The target is a blue (type 1) copper domain-containing protein from Actinomycetota.

Target sequence: MGSMKGDVMGKLASEADADRTIKVVMLDELAFDPAELEVAEGDVVIFEVVNEGKARHEFILGDENYQDMHEGDMADGGHGAEMDNGLSLGPGESGSLSWGFDEAGEVLYECHEPGHYEGGMVGAIDVG

Starting minibinder sequence: QPAFTPSERESNFSFLIKILREALARRKRFSRRARRRRRAEFRELREAFLAADPELREEFRAYVAQ

Structure prediction before any mutation:
Amino acid sequence: MGSMKGDVMGKLASEADADRTIKVVMLDELAFDPAELEVAEGDVVIFEVVNEGKARHEFILGDENYQDMHEGDMADGGHGAEMDNGLSLGPGESGSLSWGFDEAGEVLYECHEPGHYEGGMVGAIDVG
Amino acid sequence: QPAFTPSERESNFSFLIKILREALARRKRFSRRARRRRRAEFRELREAFLAADPELREEFRAYVAQ
């Protein structure tokens, strides 16, 4: 029963086209700061992501079904191909991801490090 | 804000960690829907406990950092 397909709800975009820059902090209490965001359909956003923790954390964009499918792949020991929709950052590292939001709806950002996904390390973007 | 006594903090920390370890160890035994529900329930519990007790929050952060 693998018929349900996830959706990353957007695509990689140029920083030159950005409408906004948003800072997101990843924390060892398994939280994102902020945990909730609003953007407009059609926005190009530069995410400046900082891991302020001492554990590795991920910032992976996608709807709920995508996140479930991605976690399933990671749990089976799969090594994903290079991903355009996320960042994996070690302690104290920063990274940037420029994303174009093509569809209205809810897009999640989640960490899929073992234990962190089960711990509910998630944020939500309302694309409206 | 209310804080737990030291004994309560130890018990609540152990409870959180036990749930998390069991969820991770058994993740392949659950359907995606069940995992989704368990994640949401744990997140709510974690957020409530860590908000209630800053010392518990720091213990949890130290555990994750290992």

Every structure and outcome here is a computed prediction, plausible but untested by experiment.

## Round 1: R46K

The binder's Arg46, in helix 2, rests against the target's Leu30 and hydrogen-bonds to the backbone of Glu29, Leu30, Gly119 and Gly120. Is the R46K variant going to bind worse?

No, it is predicted to bind better, and it becomes the parent sequence. Lys46 keeps the bonds to Glu29, Leu30 and Gly119. Its compact charged tip may fit among these backbone oxygens better than arginine's broad, flat one.

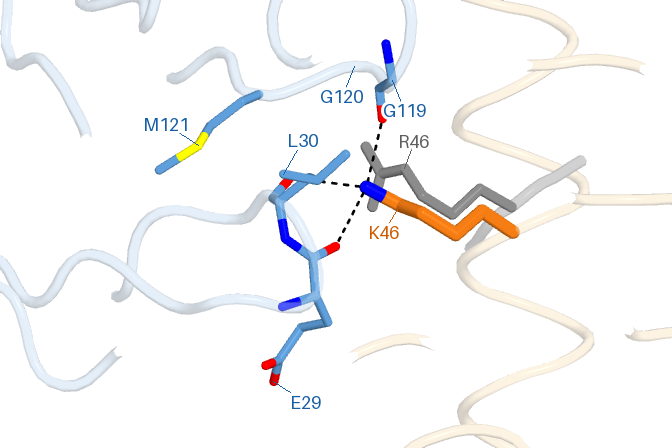
R46K, with the old side chain gray, the new one orange, and target residues including Glu29, Leu30 and Gly119 blue. Here and below, any dashes link polar atoms that lie close in one sampled model; the discussion ignores those that don't recur across predictions.

## Round 2: R57M, F60R, V64W

In binder helix 3, Arg57 grazes the target's Glu29, Phe60 lies against Glu29 and Leu30, and Val64 meets Asp28 and Leu30. What do R57M, F60R and V64W do to target engagement?

Engagement is predicted to be far weaker, with no reliable bound arrangement. Charge at position 60 or bulk at 64 could spoil the fit around Leu30.

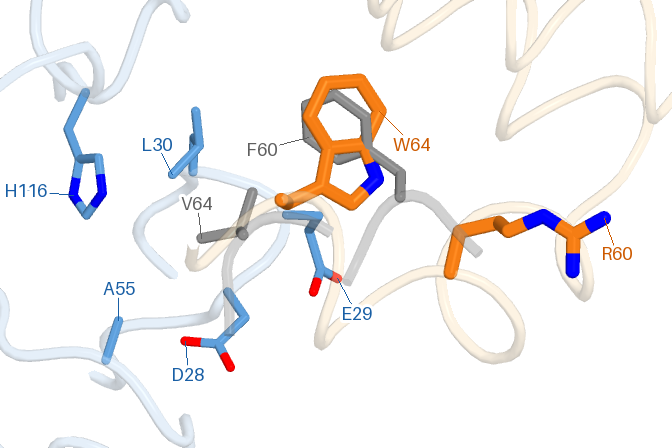
V64W and F60R beside the target's Asp28, Glu29 and Leu30.

## Round 3: R39M, R43K, A52R

In binder helix 2, Arg39 forms a salt bridge with the target's Glu110 and lies across Tyr117, Glu118, Gly120 and Val122. The binder's Arg43 touches Gly120 and Val122, bonding to the latter's backbone, while its Ala52 makes no lasting contact. Do R39M, R43K and A52R improve on the parent sequence?

Yes, predicted binding improves, and all three join the parent sequence. Met39 loses the salt bridge but covers the same patch, Lys43 touches only Gly120, and Arg52 stays free. Methionine may suit that partly nonpolar surface, though the credit cannot be divided.

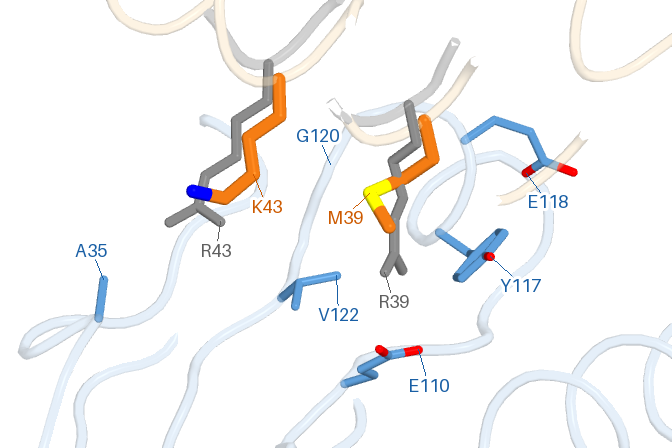
R39M and R43K near the target's Glu110, Tyr117, Gly120 and Val122.

## Round 4: R36Q

Arg36, in binder helix 2, touches the target's Tyr117 and forms salt bridges with Glu64, Asp68 and Glu110. Is the effect of R36Q on affinity positive, negative or null?

About null, by prediction, so the parent sequence stands. Gln36 only brushes Glu64 and Tyr117, but the binder's Arg35 now pairs with Asp68, which may compensate.

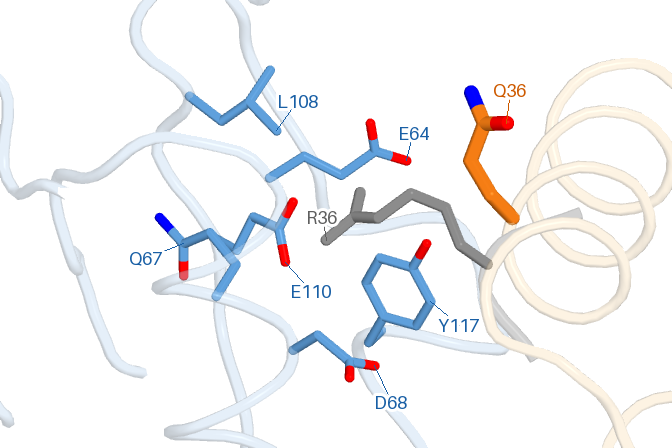
R36Q among the target's Glu64, Asp68, Glu110 and Tyr117.

## Round 5: L24I, R35P, K46Y

Leu24, in binder helix 1, sits on the target's Pro114 and Gly115. In helix 2, Arg35 skims the target's Glu71, Gly72 and Tyr117, and Lys46 holds its backbone hydrogen bonds. Do L24I, R35P and K46Y strengthen or weaken the complex?

They greatly weaken it in the prediction, which finds no convincing placement. Proline may disrupt helix 2, and tyrosine probably cannot reproduce lysine's bonds.

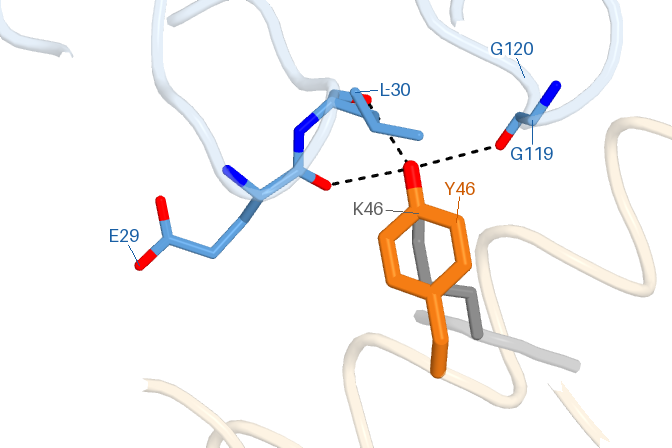
K46Y beside the target's Glu29, Leu30, Gly119 and Gly120.

## Round 6: K28G

Lys28, in binder helix 1, touches the target's Ala75 and forms a salt bridge with Asp76. Will the K28G variant bind worse?

No, it is expected to bind about equally, and it is not kept. Gly28 has no lasting contact, and the binder's Arg57 loses a salt bridge to the target's Glu29. Such charge pairs may be worth little where water competes for them.

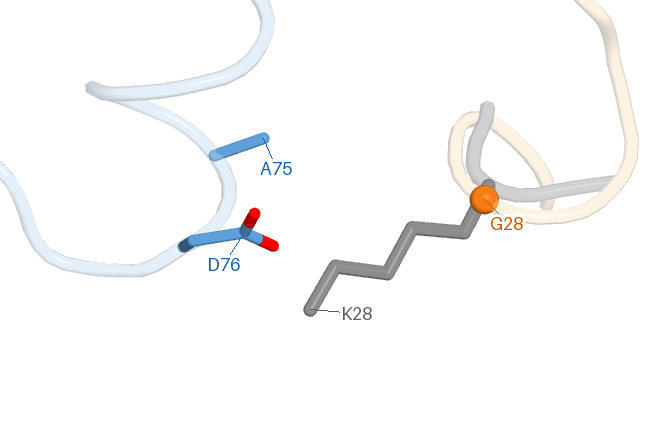
K28G opposite the target's Ala75 and Asp76.

## Round 7: L24V, R32A, M39Q

The binder's Leu24 meets the target's Pro114 and Gly115. In helix 2, Arg32 leans on the target's Asp68 and Met69, and Met39 covers Tyr117, Glu118, Gly120 and Val122. What follows for engagement from L24V, R32A and M39Q?

Probably no change, and the parent sequence stays. Val24 shifts to Glu118, Ala32 hardly reaches Asp68, and Gln39 touches Tyr117 and Gly120 while hydrogen-bonding to the Tyr117 backbone. That bond may offset the lost packing.

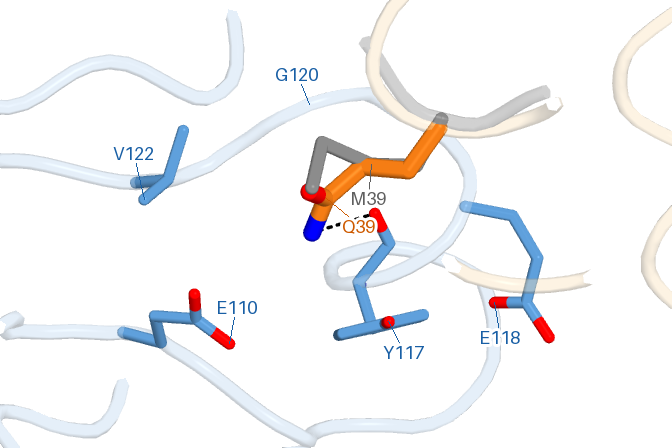
M39Q with the target's Tyr117, Glu118, Gly120 and Val122.

## Round 8: R27Q

Arg27, in binder helix 1, rests on the target's Ala75. Compared with the parent sequence, does R27Q bind better?

No, predicted binding is on a par, and the mutation is left behind. Gln27 just grazes the target's Glu71, Ala75 and Glu118, and the binder's Leu24 slips off Pro114. The contact with Ala75 seems to contribute little.

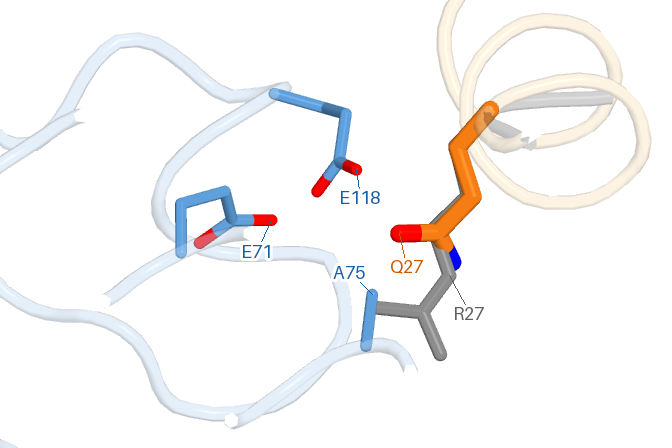
R27Q near the target's Glu71, Ala75 and Glu118.

## Round 9: R32T

The binder's Arg32 lies against the target's Asp68 and Met69. Is the effect of R32T on affinity positive, negative or null?

The computed effect is strongly negative. Thr32 keeps Asp68 and loses Met69, while the binder's Arg36 and Lys43 actually gain hydrogen bonds. These contacts do not explain the drop, especially since alanine was tolerated here in round 7.

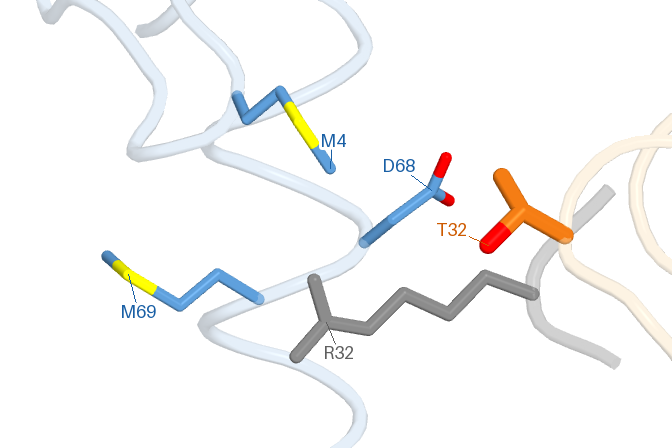
R32T with the target's Met4, Asp68 and Met69.

## Round 10: L24V

The binder's Leu24 covers Pro114 and Gly115 in a target loop. Does L24V alone strengthen or weaken the complex?

It is predicted to do neither, so leucine stays. Val24 settles against the target's Glu118, and the binder's Arg57 loses its bridge to Glu29. One small packing contact apparently substitutes for another.

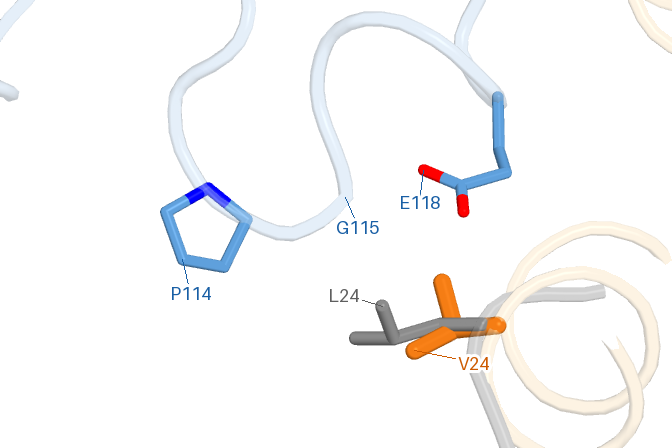
L24V beside the target's Pro114, Gly115 and Glu118.

## Round 11: R36K

The binder's Arg36 pairs with the target's acidic Glu64, Asp68 and Glu110. Is R36K going to bind worse?

No, modelled binding is about equal, and arginine remains. Lys36 pairs only with Glu64, while the binder's Arg35 picks up Asp68. As in round 4, a neighbour seems able to cover the loss.

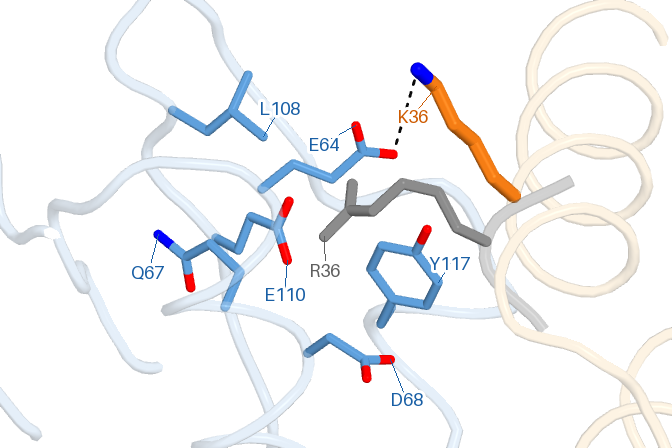
R36K among the target's Glu64, Asp68, Glu110 and Tyr117.

## Round 12: R32V

Return to the binder's Arg32, resting on the target's Asp68 and Met69. What consequence does R32V have for engagement?

Probably none, and the parent sequence is unchanged. Val32 keeps Asp68, and the binder's Arg35 gains a salt bridge to the target's Glu71. Valine and threonine have similar shapes, so neither shortness nor branching alone explains round 9.

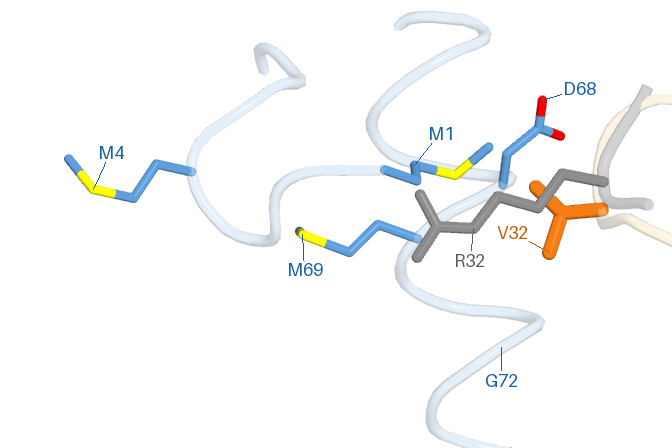
R32V near the target's Asp68, Met69 and Gly72.

## Round 13: R35E, R36I, F42A

Along binder helix 2, Arg35 skims the target's Glu71, Gly72 and Tyr117, Arg36 bridges to Glu64, Asp68 and Glu110, and Phe42 lies on Gly119. Do R35E, R36I and F42A improve binding over the parent sequence?

No, predicted binding declines sharply. Glu35 and Ala42 make no lasting contact, and Ile36 scarcely reaches Glu64. A likely reading is that glutamate cannot stand in for Arg36 on an acidic surface, though losing the Phe42 ring could matter as much.

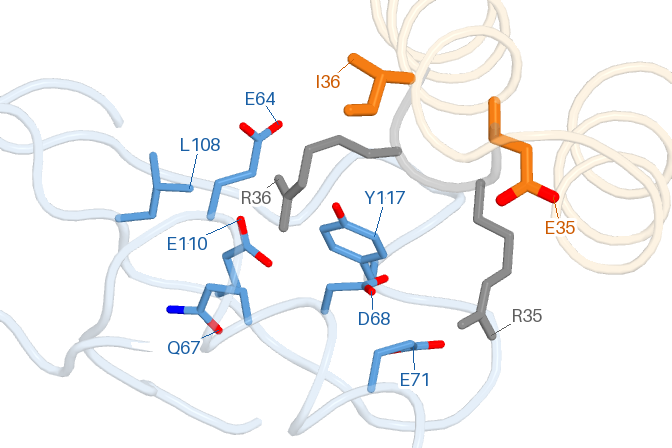
R36I and R35E facing the target's Glu64, Asp68, Glu71 and Glu110.

## Round 14: L24V, R27A, A34E

The binder's Leu24 touches the target's Pro114 and Gly115, and its Arg27 touches Ala75. Ala34, in binder helix 2, has no regular partner. Is the effect of L24V, R27A and A34E on affinity positive, negative or null?

Null, as computed, so none is kept. Val24 meets the target's Glu118, Ala27 brushes it, and Glu34 stays clear. The binder's Arg35 gains bridges to Glu71 and Glu118, perhaps balancing the trimmed side chains.

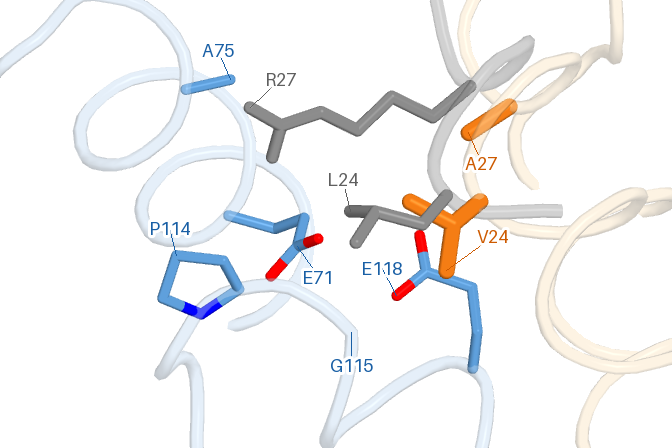
L24V and R27A with the target's Ala75, Pro114, Gly115 and Glu118.

## Round 15: L20R, R27G, K28V

In binder helix 1, Leu20 rests on the target's Glu118, Arg27 on Ala75, and Lys28 on Ala75 and Asp76. Do L20R, R27G and K28V strengthen or weaken the complex?

They are predicted to weaken it. Arg20 hydrogen-bonds to the backbone of the target's Gly115, but Gly27 and Val28 lose touch, and the binder's Ala23 leaves Glu118. Lost nonpolar packing or a helix loosened by glycine could be responsible.

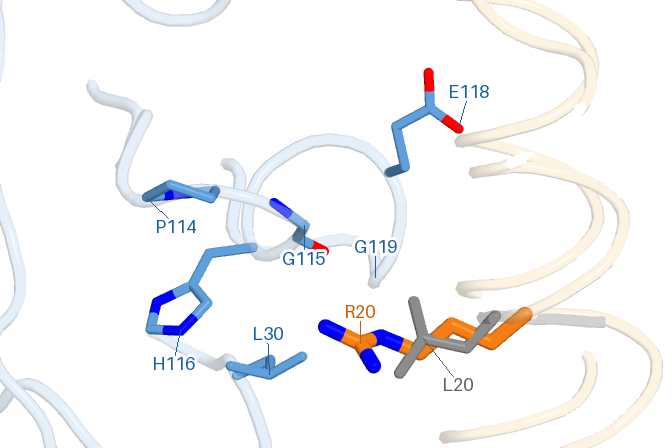
L20R near the target's Pro114, Gly115 and Glu118.

## Round 16: K28E, K46L, R61S

The binder's Lys28 pairs with the target's Asp76, and its Lys46 bonds to the backbone of Glu29, Leu30 and Gly119. Arg61, in binder helix 3, touches the target's Asp28 and pairs with Glu29. Will the variant with K28E, K46L and R61S bind worse?

Yes, far worse by prediction, and no dependable complex emerges. Leucine's side chain cannot donate hydrogen bonds, and each mutation removes positive charge facing an acidic target, so several causes are plausible.

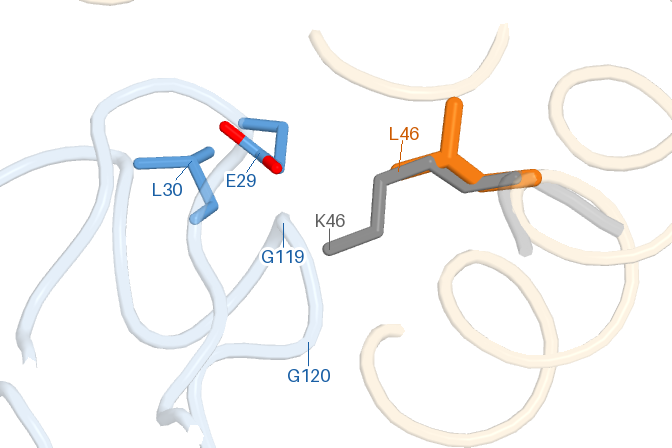
K46L, laid onto the parent's pose, with the target's Glu29, Leu30, Gly119 and Gly120.

## Round 17: R35F, R36Y, F60I

The binder's Arg35 lightly touches the target around Glu71, its Arg36 pairs with Glu64, Asp68 and Glu110, and its Phe60 covers Glu29 and Leu30. What should we expect of engagement after R35F, R36Y and F60I?

Probably much weaker engagement, as the binder cannot be placed with confidence. Aromatic rings cannot replace the arginines' charge, and isoleucine may cover Leu30 less well than phenylalanine does.

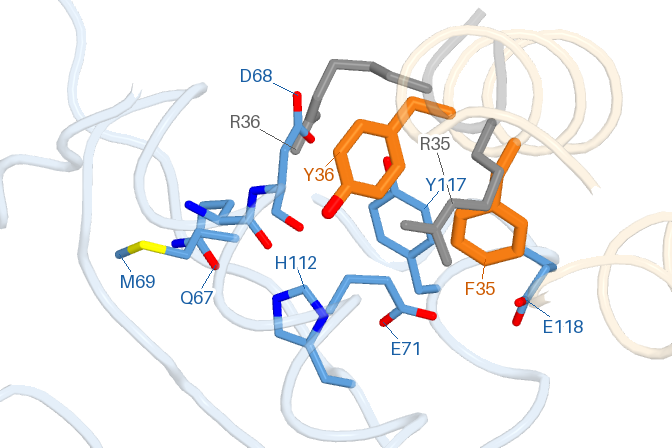
R36Y and R35F, laid onto the parent's pose, with the target's Asp68, Glu71 and Tyr117.

## Round 18: R27E, M39V, F60K

The binder's Arg27 meets the target's Ala75, its Met39 spans Tyr117, Glu118, Gly120 and Val122, and its Phe60 lies on Glu29 and Leu30. Do R27E, M39V and F60K improve on the parent sequence?

No, predicted binding falls steeply, leaving no trustworthy arrangement to inspect. Valine may be too short for its patch, Glu27 may be repelled by nearby acids, and lysine may be a poor cover for Leu30.

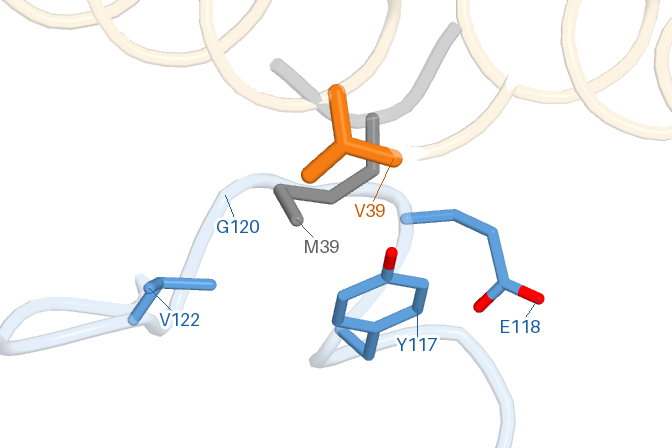
M39V beside the target's Tyr117, Glu118, Gly120 and Val122.

## What the predictions favor

The best design comes from round 3. It carries R39M, R43K, R46K and A52R, has a confidently modelled interface, and is predicted to bind far better than the starting sequence.

Final sequence: QPAFTPSERESNFSFLIKILREALARRKRFSRRARRRRMAEFKELKEAFLARDPELREEFRAYVAQ

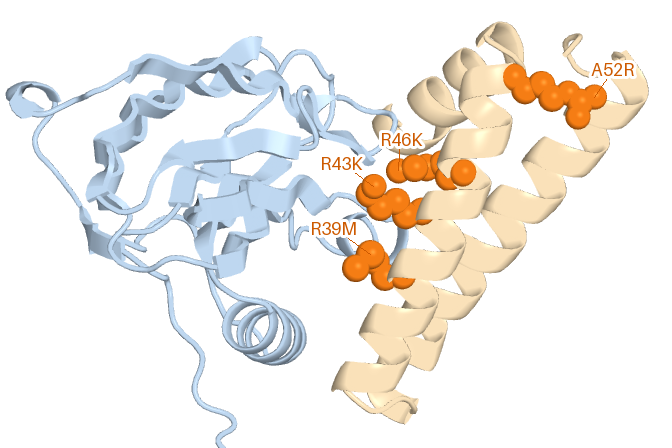
The whole final complex, with the target pale blue, the binder pale orange, and side chains that differ from the start as orange spheres.

The predictions favor lysine at binder position 46, bonding to the backbone of the target's Glu29, Leu30 and Gly119. This is the only gain traced to a single mutation. They also favor Met39 over the target's Tyr117 and Val122, together with Lys43 and Arg52, although the similarly long glutamine is tolerated at 39 in one combination.

Positive charge at binder position 35 or 36 appears to suit the acidic patch around the target's Asp68. Arg36 can give way to glutamine or lysine, but both variants lacking the two arginines fare far worse. So does every variant that replaces Phe60, which covers the target's Leu30, and the one that removes Phe42 from the target's Gly119. All those losses involve several mutations, so each assignment is an inference.

Binder positions 24, 27 and 28 each accept a smaller side chain with little predicted change. The predictions argue against threonine at 32 and, less directly, against proline in helix 2, tyrosine or leucine at 46, and charge in place of Leu20 or Phe60.